Shaping an antibody interface against ZapA

The starting design is an antibody Fv that sits across a mostly helical surface of ZapA, a bacterial cell division protein. All structures and binding outcomes here are computed, and none has been measured.

Target sequence: MEVKLRIRDQEYLVKSDGSEEEILRIAQYVNSKIEEASVEGLSEKKTAVLAALHIASDYFQALKERDEAFARKRKKAEALIEHIDSIMAQQLQANPVRRIETSDSVE

Starting design: VH: EVQLVESGGGLVQPGGSLRLSCAASGFNFFFSTIHWVRQAPGKGLEWVAKISAFTGKTYYADSVKGRFTISADTSKNTAYLQMNSLRAEDTAVYYCSRQLPPGPGNVLGYWGQGTLVTVSS VL: DIQMTQSPSSLSASVGDRVTITCRASQDISYYLAWYQQKPGKAPKLLIYSADLLHSGVPSRFSGSRSGTDFTLTISSLQPEDFATYYCQQTYSLSTVTFGQGTKVEIK

A model of the two together, with the target as the first chain:
Amino acid sequence: MEVKLRIRDQEYLVKSDGSEEEILRIAQYVNSKIEEASVEGLSEKKTAVLAALHIASDYFQALKERDEAFARKRKKAEALIEHIDSIMAQQLQANPVRRIETSDSVE
Amino acid sequence: EVQLVESGGGLVQPGGSLRLSCAASGFNFFFSTIHWVRQAPGKGLEWVAKISAFTGKTYYADSVKGRFTISADTSKNTAYLQMNSLRAEDTAVYYCSRQLPPGPGNVLGYWGQGTLVTVSS
Amino acid sequence: DIQMTQSPSSLSASVGDRVTITCRASQDISYYLAWYQQKPGKAPKLLIYSADLLHSGVPSRFSGSRSGTDFTLTISSLQPEDFATYYCQQTYSLSTVTFGQGTKVEIK
């Protein structure tokens, strides 16, 4: 489908497989970064470059936060597995036990 | 962990001045946008100001324009609100907030605990 | 300036009730609206942005919707921790931020 969006003072017609809402959210995000970069005495080209840098920084920060969230889940899962293995080892000294596989940790 | 800690609130007489601080940690402050939002006792939320730490661009609510100055020191990961010519109606809890990233502008994703400013004779 | 009118100003409800709060913008603001929850003595907490996107960690019983300039926050089954004041906020203007007056949700 085609979506009309506005970036600053220009309108664009964009073809997308996605929803109109998603495209408009992207446009708002871009516009907010351009607005924050629009300081006195800066050309439109330099303004766009600063906005792109900010957007790229947001992207890499989001990737970092995602990877850290996964690491916390793995650490919790490993601690849970270790606790379960300790309980099973205690039961092995008293009675035979079946090995139990654990699921991912909960935050 | 994102943390925002406001400080510098207190009692001040009308016409006086006060500077609030918002110490930030746990995120990239250089590429952040910081807002101040206030809440008078028993009242709703009122946006005050924002600053892009990256570009230094500032925005103010009409109610404070000319009296308040927002600033950021990226070497200290701290935003400031300098409040001059204070009035009784400026009495409020002042929150600092980090704009949500990535995402649309002006969405306030993270908030400090607030600091109370009382403007009274 | 864009004005945000919330209704009702307060409501009483029981645990398990479906609760609906409305926010009307004075002009078209597209999907650029956020919802916040605030408990007494605490800072606001972001619930929803872009009209219907849940912020990270927000329970799925919260949802948002839009019909023209009317925006709705719905709590499908009210929980004890949901008794709070709720604010809408337009995010359409790039230079200014405006909140609704708030809606207090109280225990019946």
């Amino acid at each position: 489908m085609e979506v009309k969006l506005r970036i600053r003072d220009q309108e664009y017609l964009v073809k997308s497989d996605g929803s109109e809402e998603e495209i408009l959210r992207i446009a708002q995000y871009v516009n907010s970064k351009i607005e924050e970069a629009s300081v006195e005495g800066l050309s439109e080209k330099k303004t766009a470059v600063l906005a792109a840098l900010h957007i790229a920084s947001d992207y890499f920060q989001a990737l970092k936060e995602r990877d850290e969230a996964f690491a916390r889940k793995r650490k919790k899962a490993e601690a849970l597995i270790e606790h379960i293995d300790s309980i099973m080892a205690q039961q092995l000294q008293a009675n035979p036990v079946r090995r139990i596989e654990t699921s991912d940790s909960v935050e | 962990e994102v943390q925002l800690v406001e400080s510098g609130g207190g009692l001040v007489q009308p016409g006086g001045s006060l500077r609030l601080s918002c110490a930030a940690s746990g995120f990239n402050f250089f590429f952040s946008t910081i807002h101040w939002v206030r809440q008078a006792p028993g009242k709703g939320l009122e946006w005050v100001a924002k600053i892009s730490a990256f570009t230094g661009k500032t925005y103010y609510a009409d109610s404070v324009k000319g009296r308040f100055t927002i600033s950021a020191d990226t070497s200290k990961n701290t935003a400031y609100l300098q409040m001059n010519s204070l009035r009784a109606e400026d009495t409020a809890v002042y929150y600092c907030s980090r704009q949500l990233p990535p995402g649309p502008g002006n969405v306030l994703g993270y908030w400090g605990q607030g600091t109370l400013v009382t403007v009274s004779s | 300036d864009i004005q945000m009118t919330q209704s009702p100003s307060s409501l009483s409800a029981s645990v398990g009730d479906r609760v609906t709060i409305t926010c009307r913008a004075s002009q078209d603001i597209s999907y650029y609206l956020a919802w916040y929850q605030q408990k007494p003595g605490k800072a606001p907490k972001l619930l929803i942005y872009s009209a219907d996107l849940l912020h990270s960690g927000v329970p799925s019983r919260f949802s948002g919707s839009r019909s023209g300039t009317d925006f709705t926050l719905t709590i499908s089954s009210l929980q004890p921790e949901d008794f709070a004041t709720y604010y809408c906020q337009q995010t359409y203007s790039l230079s200014t931020v405006t909140f609704g007056q708030g809606t207090k949700v109280e225990i019946k």

The prefixes H: and L: mark the binder's heavy and light chains, each numbered sequentially, and unprefixed residues belong to the target. H:F31 and H:F54 cover a patch formed by L50, L53, H54 and S57. H:T33, H:T55, H:K57, H:Y59 and H:Q99 make polar contacts around the acidic pair E35 and E36, while the light chain lies along the helix from E21 to E35. Each candidate is built from, and compared with, the best design so far, called the incumbent.

Consider H:Y59K + H:P102Y + H:P104V, which is predicted to worsen binding. In the incumbent, H:Y59 hydrogen-bonds to E35, and in CDR-H3, H:P102 rests on Y29 and A62 while H:P104 grazes Q28. The candidate cannot be placed reliably on the target. Losing the prolines may loosen the loop, but that effect cannot be separated from losing the tyrosine.

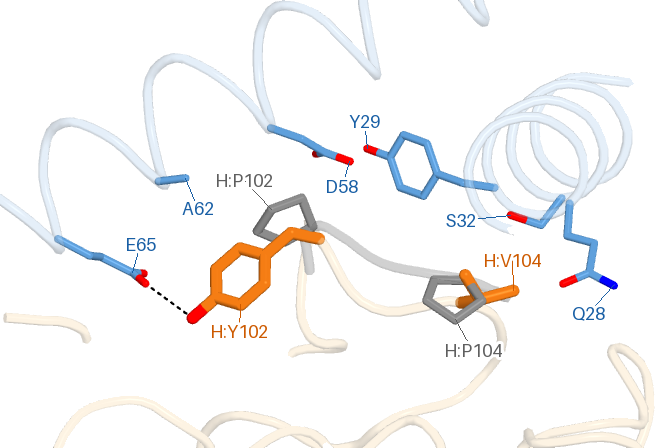
H:P102Y + H:P104V near target Q28, Y29 and A62, with old side chains gray, new ones orange and target residues blue. The close-ups each come from a single predicted structure, whose polar contacts are dashed; some don't hold up in repeat predictions, and the text doesn't count them.

Predicted binding, given H:F31P + L:Y31A + L:T91E, drops sharply. Originally H:F31 lies against L53, H54 and S57 and hydrogen-bonds through its backbone to H54, L:Y31 bonds to E21, and the L:T91 backbone bonds to Q28. No dependable pose emerges afterward. Lost aromatic surface, a constrained backbone and an added charge could each contribute.

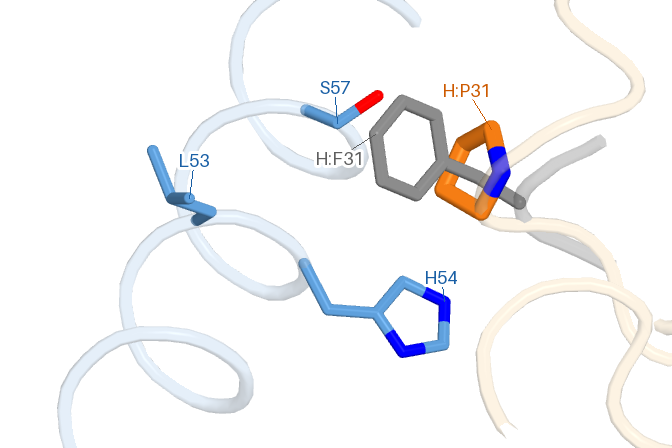
H:F31P beside target L53, H54 and S57.

With H:P104L, the binder is expected to hold the target far more loosely. The proline only brushes Q28, and the leucine version has no trustworthy placement. So small a contact hardly explains the loss. Proline restricts the backbone, so its likely role is to maintain the shape of CDR-H3.

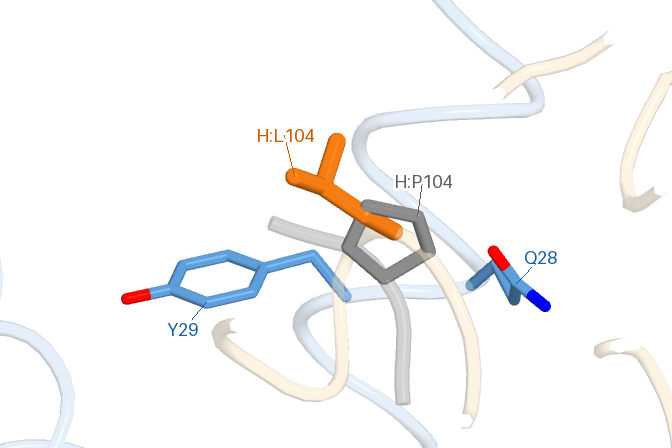
H:P104L laid onto the earlier design's pose, with target Q28 and Y29.

Consider L:Y31R, which weakens modelled binding. This CDR-L1 tyrosine both leans on E21 and hydrogen-bonds to it. Arginine could in principle pair with the glutamate, yet the candidate's position becomes uncertain. The ring may matter more than complementary charge, or nearby R25 may repel another cation.

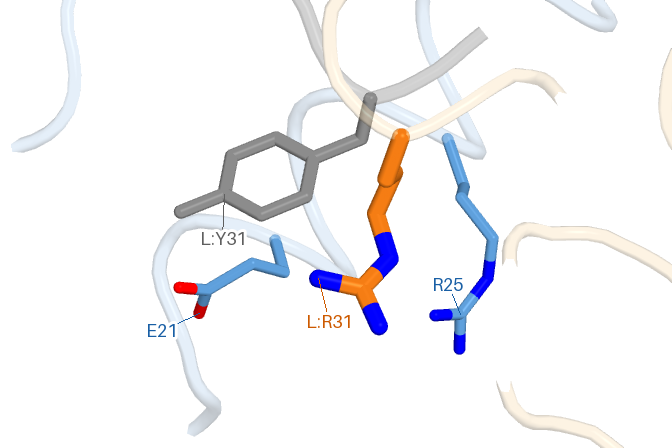
L:Y31R with target E21 and R25.

Computed binding, given L:Y32F, rises greatly. The tyrosine, also in CDR-L1, contacts Q28 and hydrogen-bonds to the L24 backbone. Phenylalanine gives up that bond and lies against L24, R25 and Q28, while H:T55 loses its packing on E36. Removing the hydroxyl apparently lets the ring settle along the helix, where even polar side chains offer nonpolar stems. This candidate becomes the incumbent.

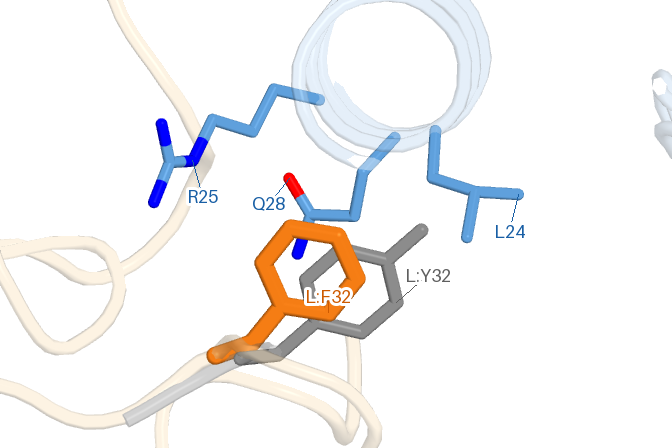
L:Y32F against target L24, R25 and Q28.

With H:G105K + L:S30K + L:F32I, the predicted hold on the target is much looser. H:G105 and L:S30 only skim S32 and L24, respectively, whereas L:F32 supplies the packing just described. The new interface cannot be modelled with confidence. Branched isoleucine may be a poor substitute for a flat ring, though either lysine could also be responsible.

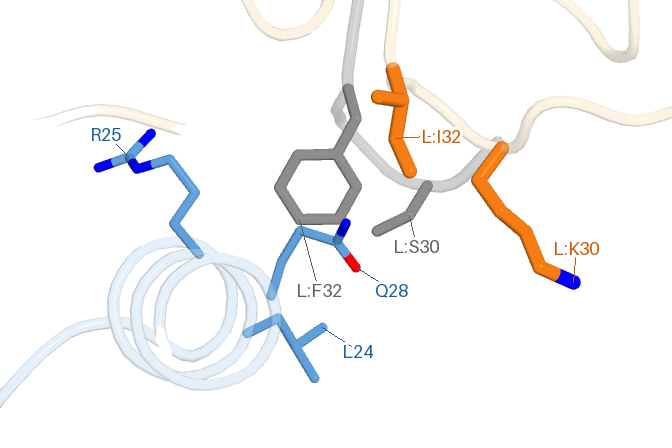
L:F32I + L:S30K near target L24, R25 and Q28.

Consider L:L53I, which leaves predicted binding about the same. Both isomers rest against R25 from CDR-L2, so the position of the branch seems to matter little. The incumbent stays.

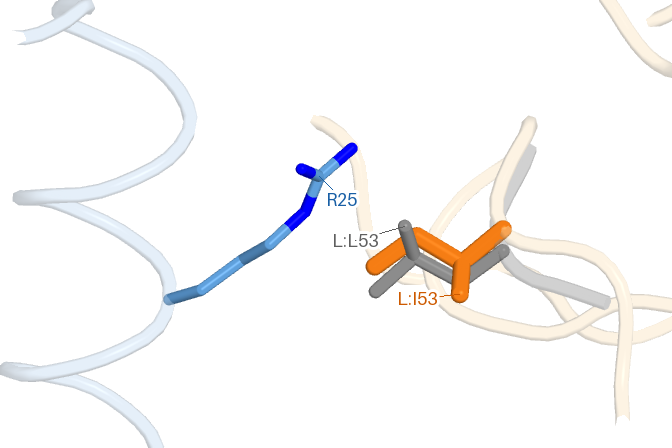
L:L53I beside target R25.

Expected binding, given H:N28S + H:F54Y, drops. Heavy position 28 remains at the fringe of the interface. In CDR-H2, H:F54 contacts L50 and H54, but tyrosine keeps only L50, and H:Y59 loses its hydrogen bond to the E35 backbone. A hydroxyl may fit this partly nonpolar patch poorly, although neither substitution is tested alone.

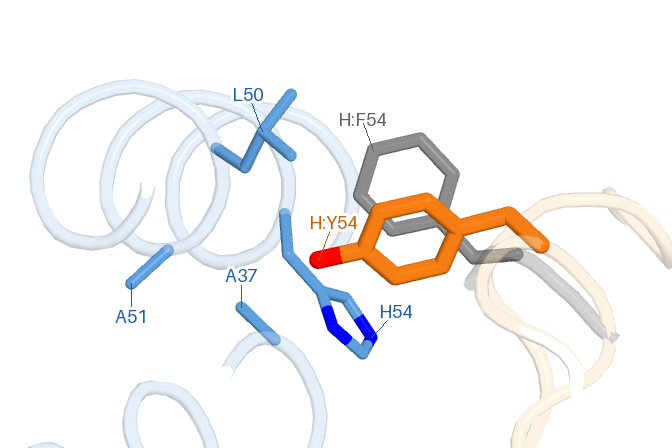
H:F54Y among target A37, L50, A51 and H54.

With H:A53S, the binder is predicted to bind much like the incumbent. Neither side chain makes lasting contact with the target from this CDR-H2 position, so the added hydroxyl presumably has little to gain. It is not kept.

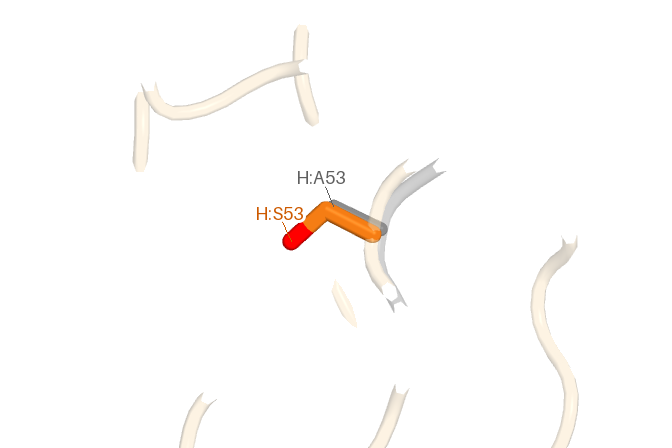
H:A53S, with no target residue close enough to draw.

Consider H:K57L + H:P104K, which is computed to worsen binding greatly. H:K57 in CDR-H2 forms a salt bridge with E35, hydrogen-bonds to the backbones of E35 and S38, and lies along E36, S38 and V39. A leucine side chain cannot make such polar bonds, and no credible pose results. However, the candidate also replaces H:P104, which may be damaging enough by itself.

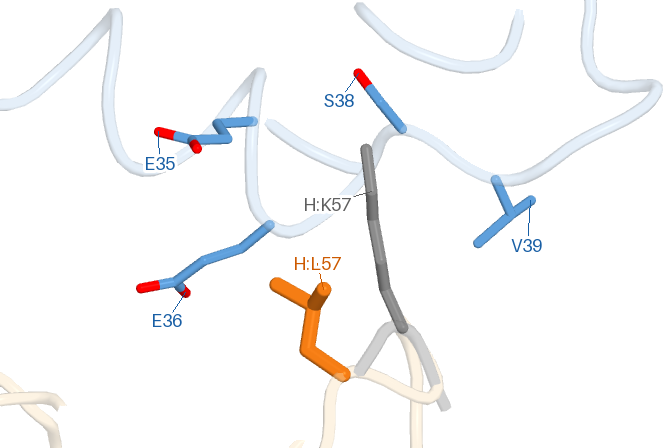
H:K57L with target E35, E36, S38 and V39.

Modelled binding, given H:K57V + L:L53Y, stays about level. Valine loses the lysine's polar bonds but still touches E36 and V39, and L:Y53 keeps the contact with R25. Meanwhile H:K50 gains a salt bridge to E35 and H:T33 gains packing against E36, which may compensate. H:K57 thus appears replaceable in this setting, but the incumbent stands.

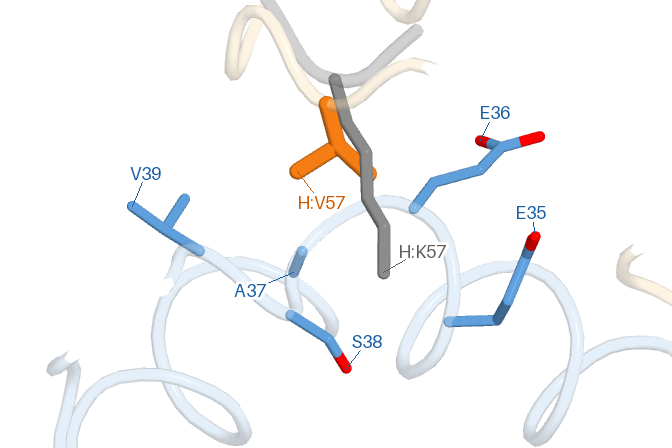
H:K57V along target residues E35 to V39.

With H:G103V + H:P104R, the binder is predicted to bind far more weakly. The glycine lightly touches Y29 and S32, and the proline Q28 and Y29, while their replacements leave the pose unresolved. Glycine and proline both have unusual backbone preferences, so a disturbed CDR-H3 shape is again plausible.

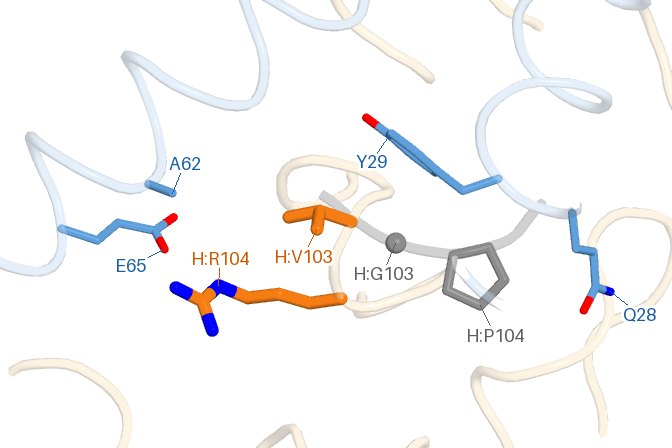
H:G103V + H:P104R near target Q28, Y29, A62 and E65.

Consider H:F31R, which is expected to worsen binding. Arginine at this CDR-H1 position keeps the backbone bond to H54 and adds a hydrogen bond to S57, but no longer packs against H54. Elsewhere, H:S52 and H:T55 gain contact with E36, H:T55 leaves A37, and H:Q99 loses its bond to E36. The new polar contact seems a poor trade for aromatic packing.

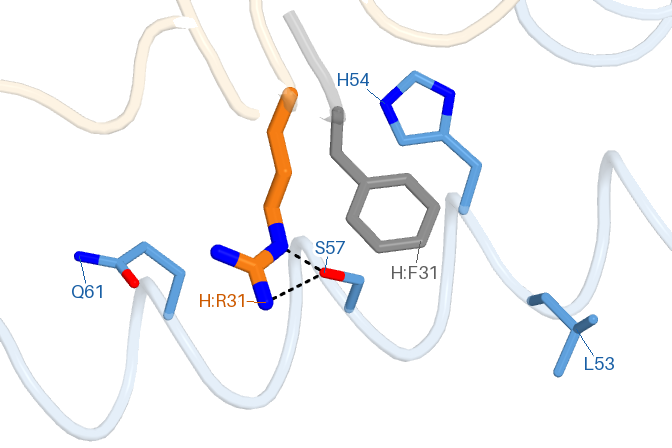
H:F31R with target L53, H54, S57 and Q61.

Predicted binding, given H:Q99D + L:L53I + L:S95T, rises. In CDR-H3, aspartate exchanges a hydrogen bond to E36 for a like charge beside it, which by itself should be unfavorable. However, H:K50 now forms a salt bridge with E36, H:T33 packs against that residue, and the H:G26 backbone bonds to Q61. L:I53 still meets R25, and L:T95 in CDR-L3 just reaches E35. The gain may come from these wider adjustments. L:L53I was neutral alone, and the other substitutions are not isolated. All three pass into the new incumbent.

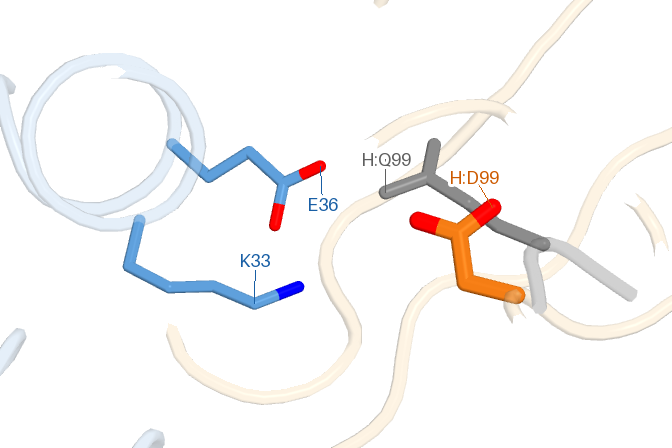
H:Q99D near target K33 and E36.

With H:S52A + H:P101I, the binder is computed to bind more tightly. In CDR-H2, alanine sits against E36, which serine only grazed. In CDR-H3, isoleucine keeps the proline's contacts with D58 and Q61. H:R98 loses a salt bridge to D58, but H:V2 gains packing on E65, H:F27 on Q61, and the H:N28 backbone bonds to Q61. The pair may seat the heavy chain more closely along this helix, though neither can be credited separately. Both are carried forward.

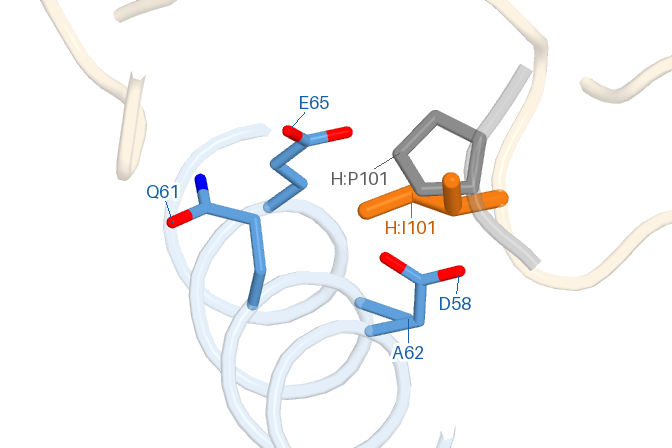
H:P101I beside target D58, Q61, A62 and E65.

The best design overall carries H:S52A + H:Q99D + H:P101I + L:Y32F + L:L53I + L:S95T and is predicted to bind far better than the start. In its confidently modelled interface, H:D99 forms a salt bridge with K33, which may offset its closeness to E36, and H:R98 pairs with E65.

Final design: VH: EVQLVESGGGLVQPGGSLRLSCAASGFNFFFSTIHWVRQAPGKGLEWVAKIAAFTGKTYYADSVKGRFTISADTSKNTAYLQMNSLRAEDTAVYYCSRDLIPGPGNVLGYWGQGTLVTVSS VL: DIQMTQSPSSLSASVGDRVTITCRASQDISYFLAWYQQKPGKAPKLLIYSADILHSGVPSRFSGSRSGTDFTLTISSLQPEDFATYYCQQTYSLTTVTFGQGTKVEIK

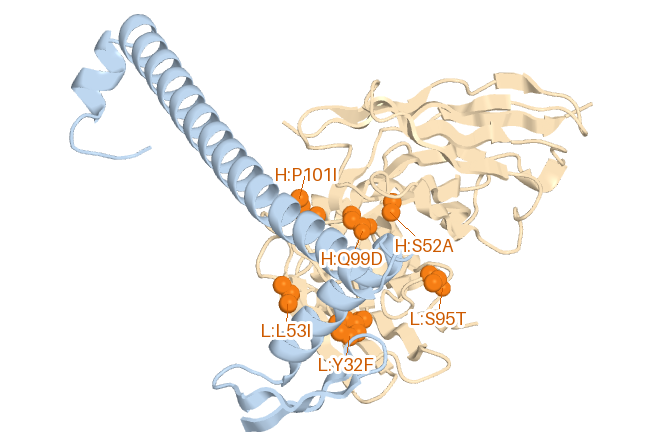
The whole final complex, with the target pale blue, the binder pale orange and side chains that differ from the start as orange spheres.

Against this target, the predictions favor aromatic rings on the helical faces: phenylalanine at L:32 against L24, R25 and Q28, phenylalanine at H:31 and probably H:54 around target H54, and tyrosine at L:31 beside E21. Around E35 and E36 they favor hydrogen-bonding and positive side chains, supplied by H:T33, H:K50, H:T55, H:K57 and H:Y59. Alanine at H:52, aspartate at H:99, isoleucine at H:101 and threonine at L:95 are supported only in their combinations, while L:53 tolerates several bulky side chains. The predictions argue against trading the rings at H:31 or L:31 for arginine, and against replacing H:P104. With less certainty, they also discourage adding bulk at its neighbors H:G103 and H:G105.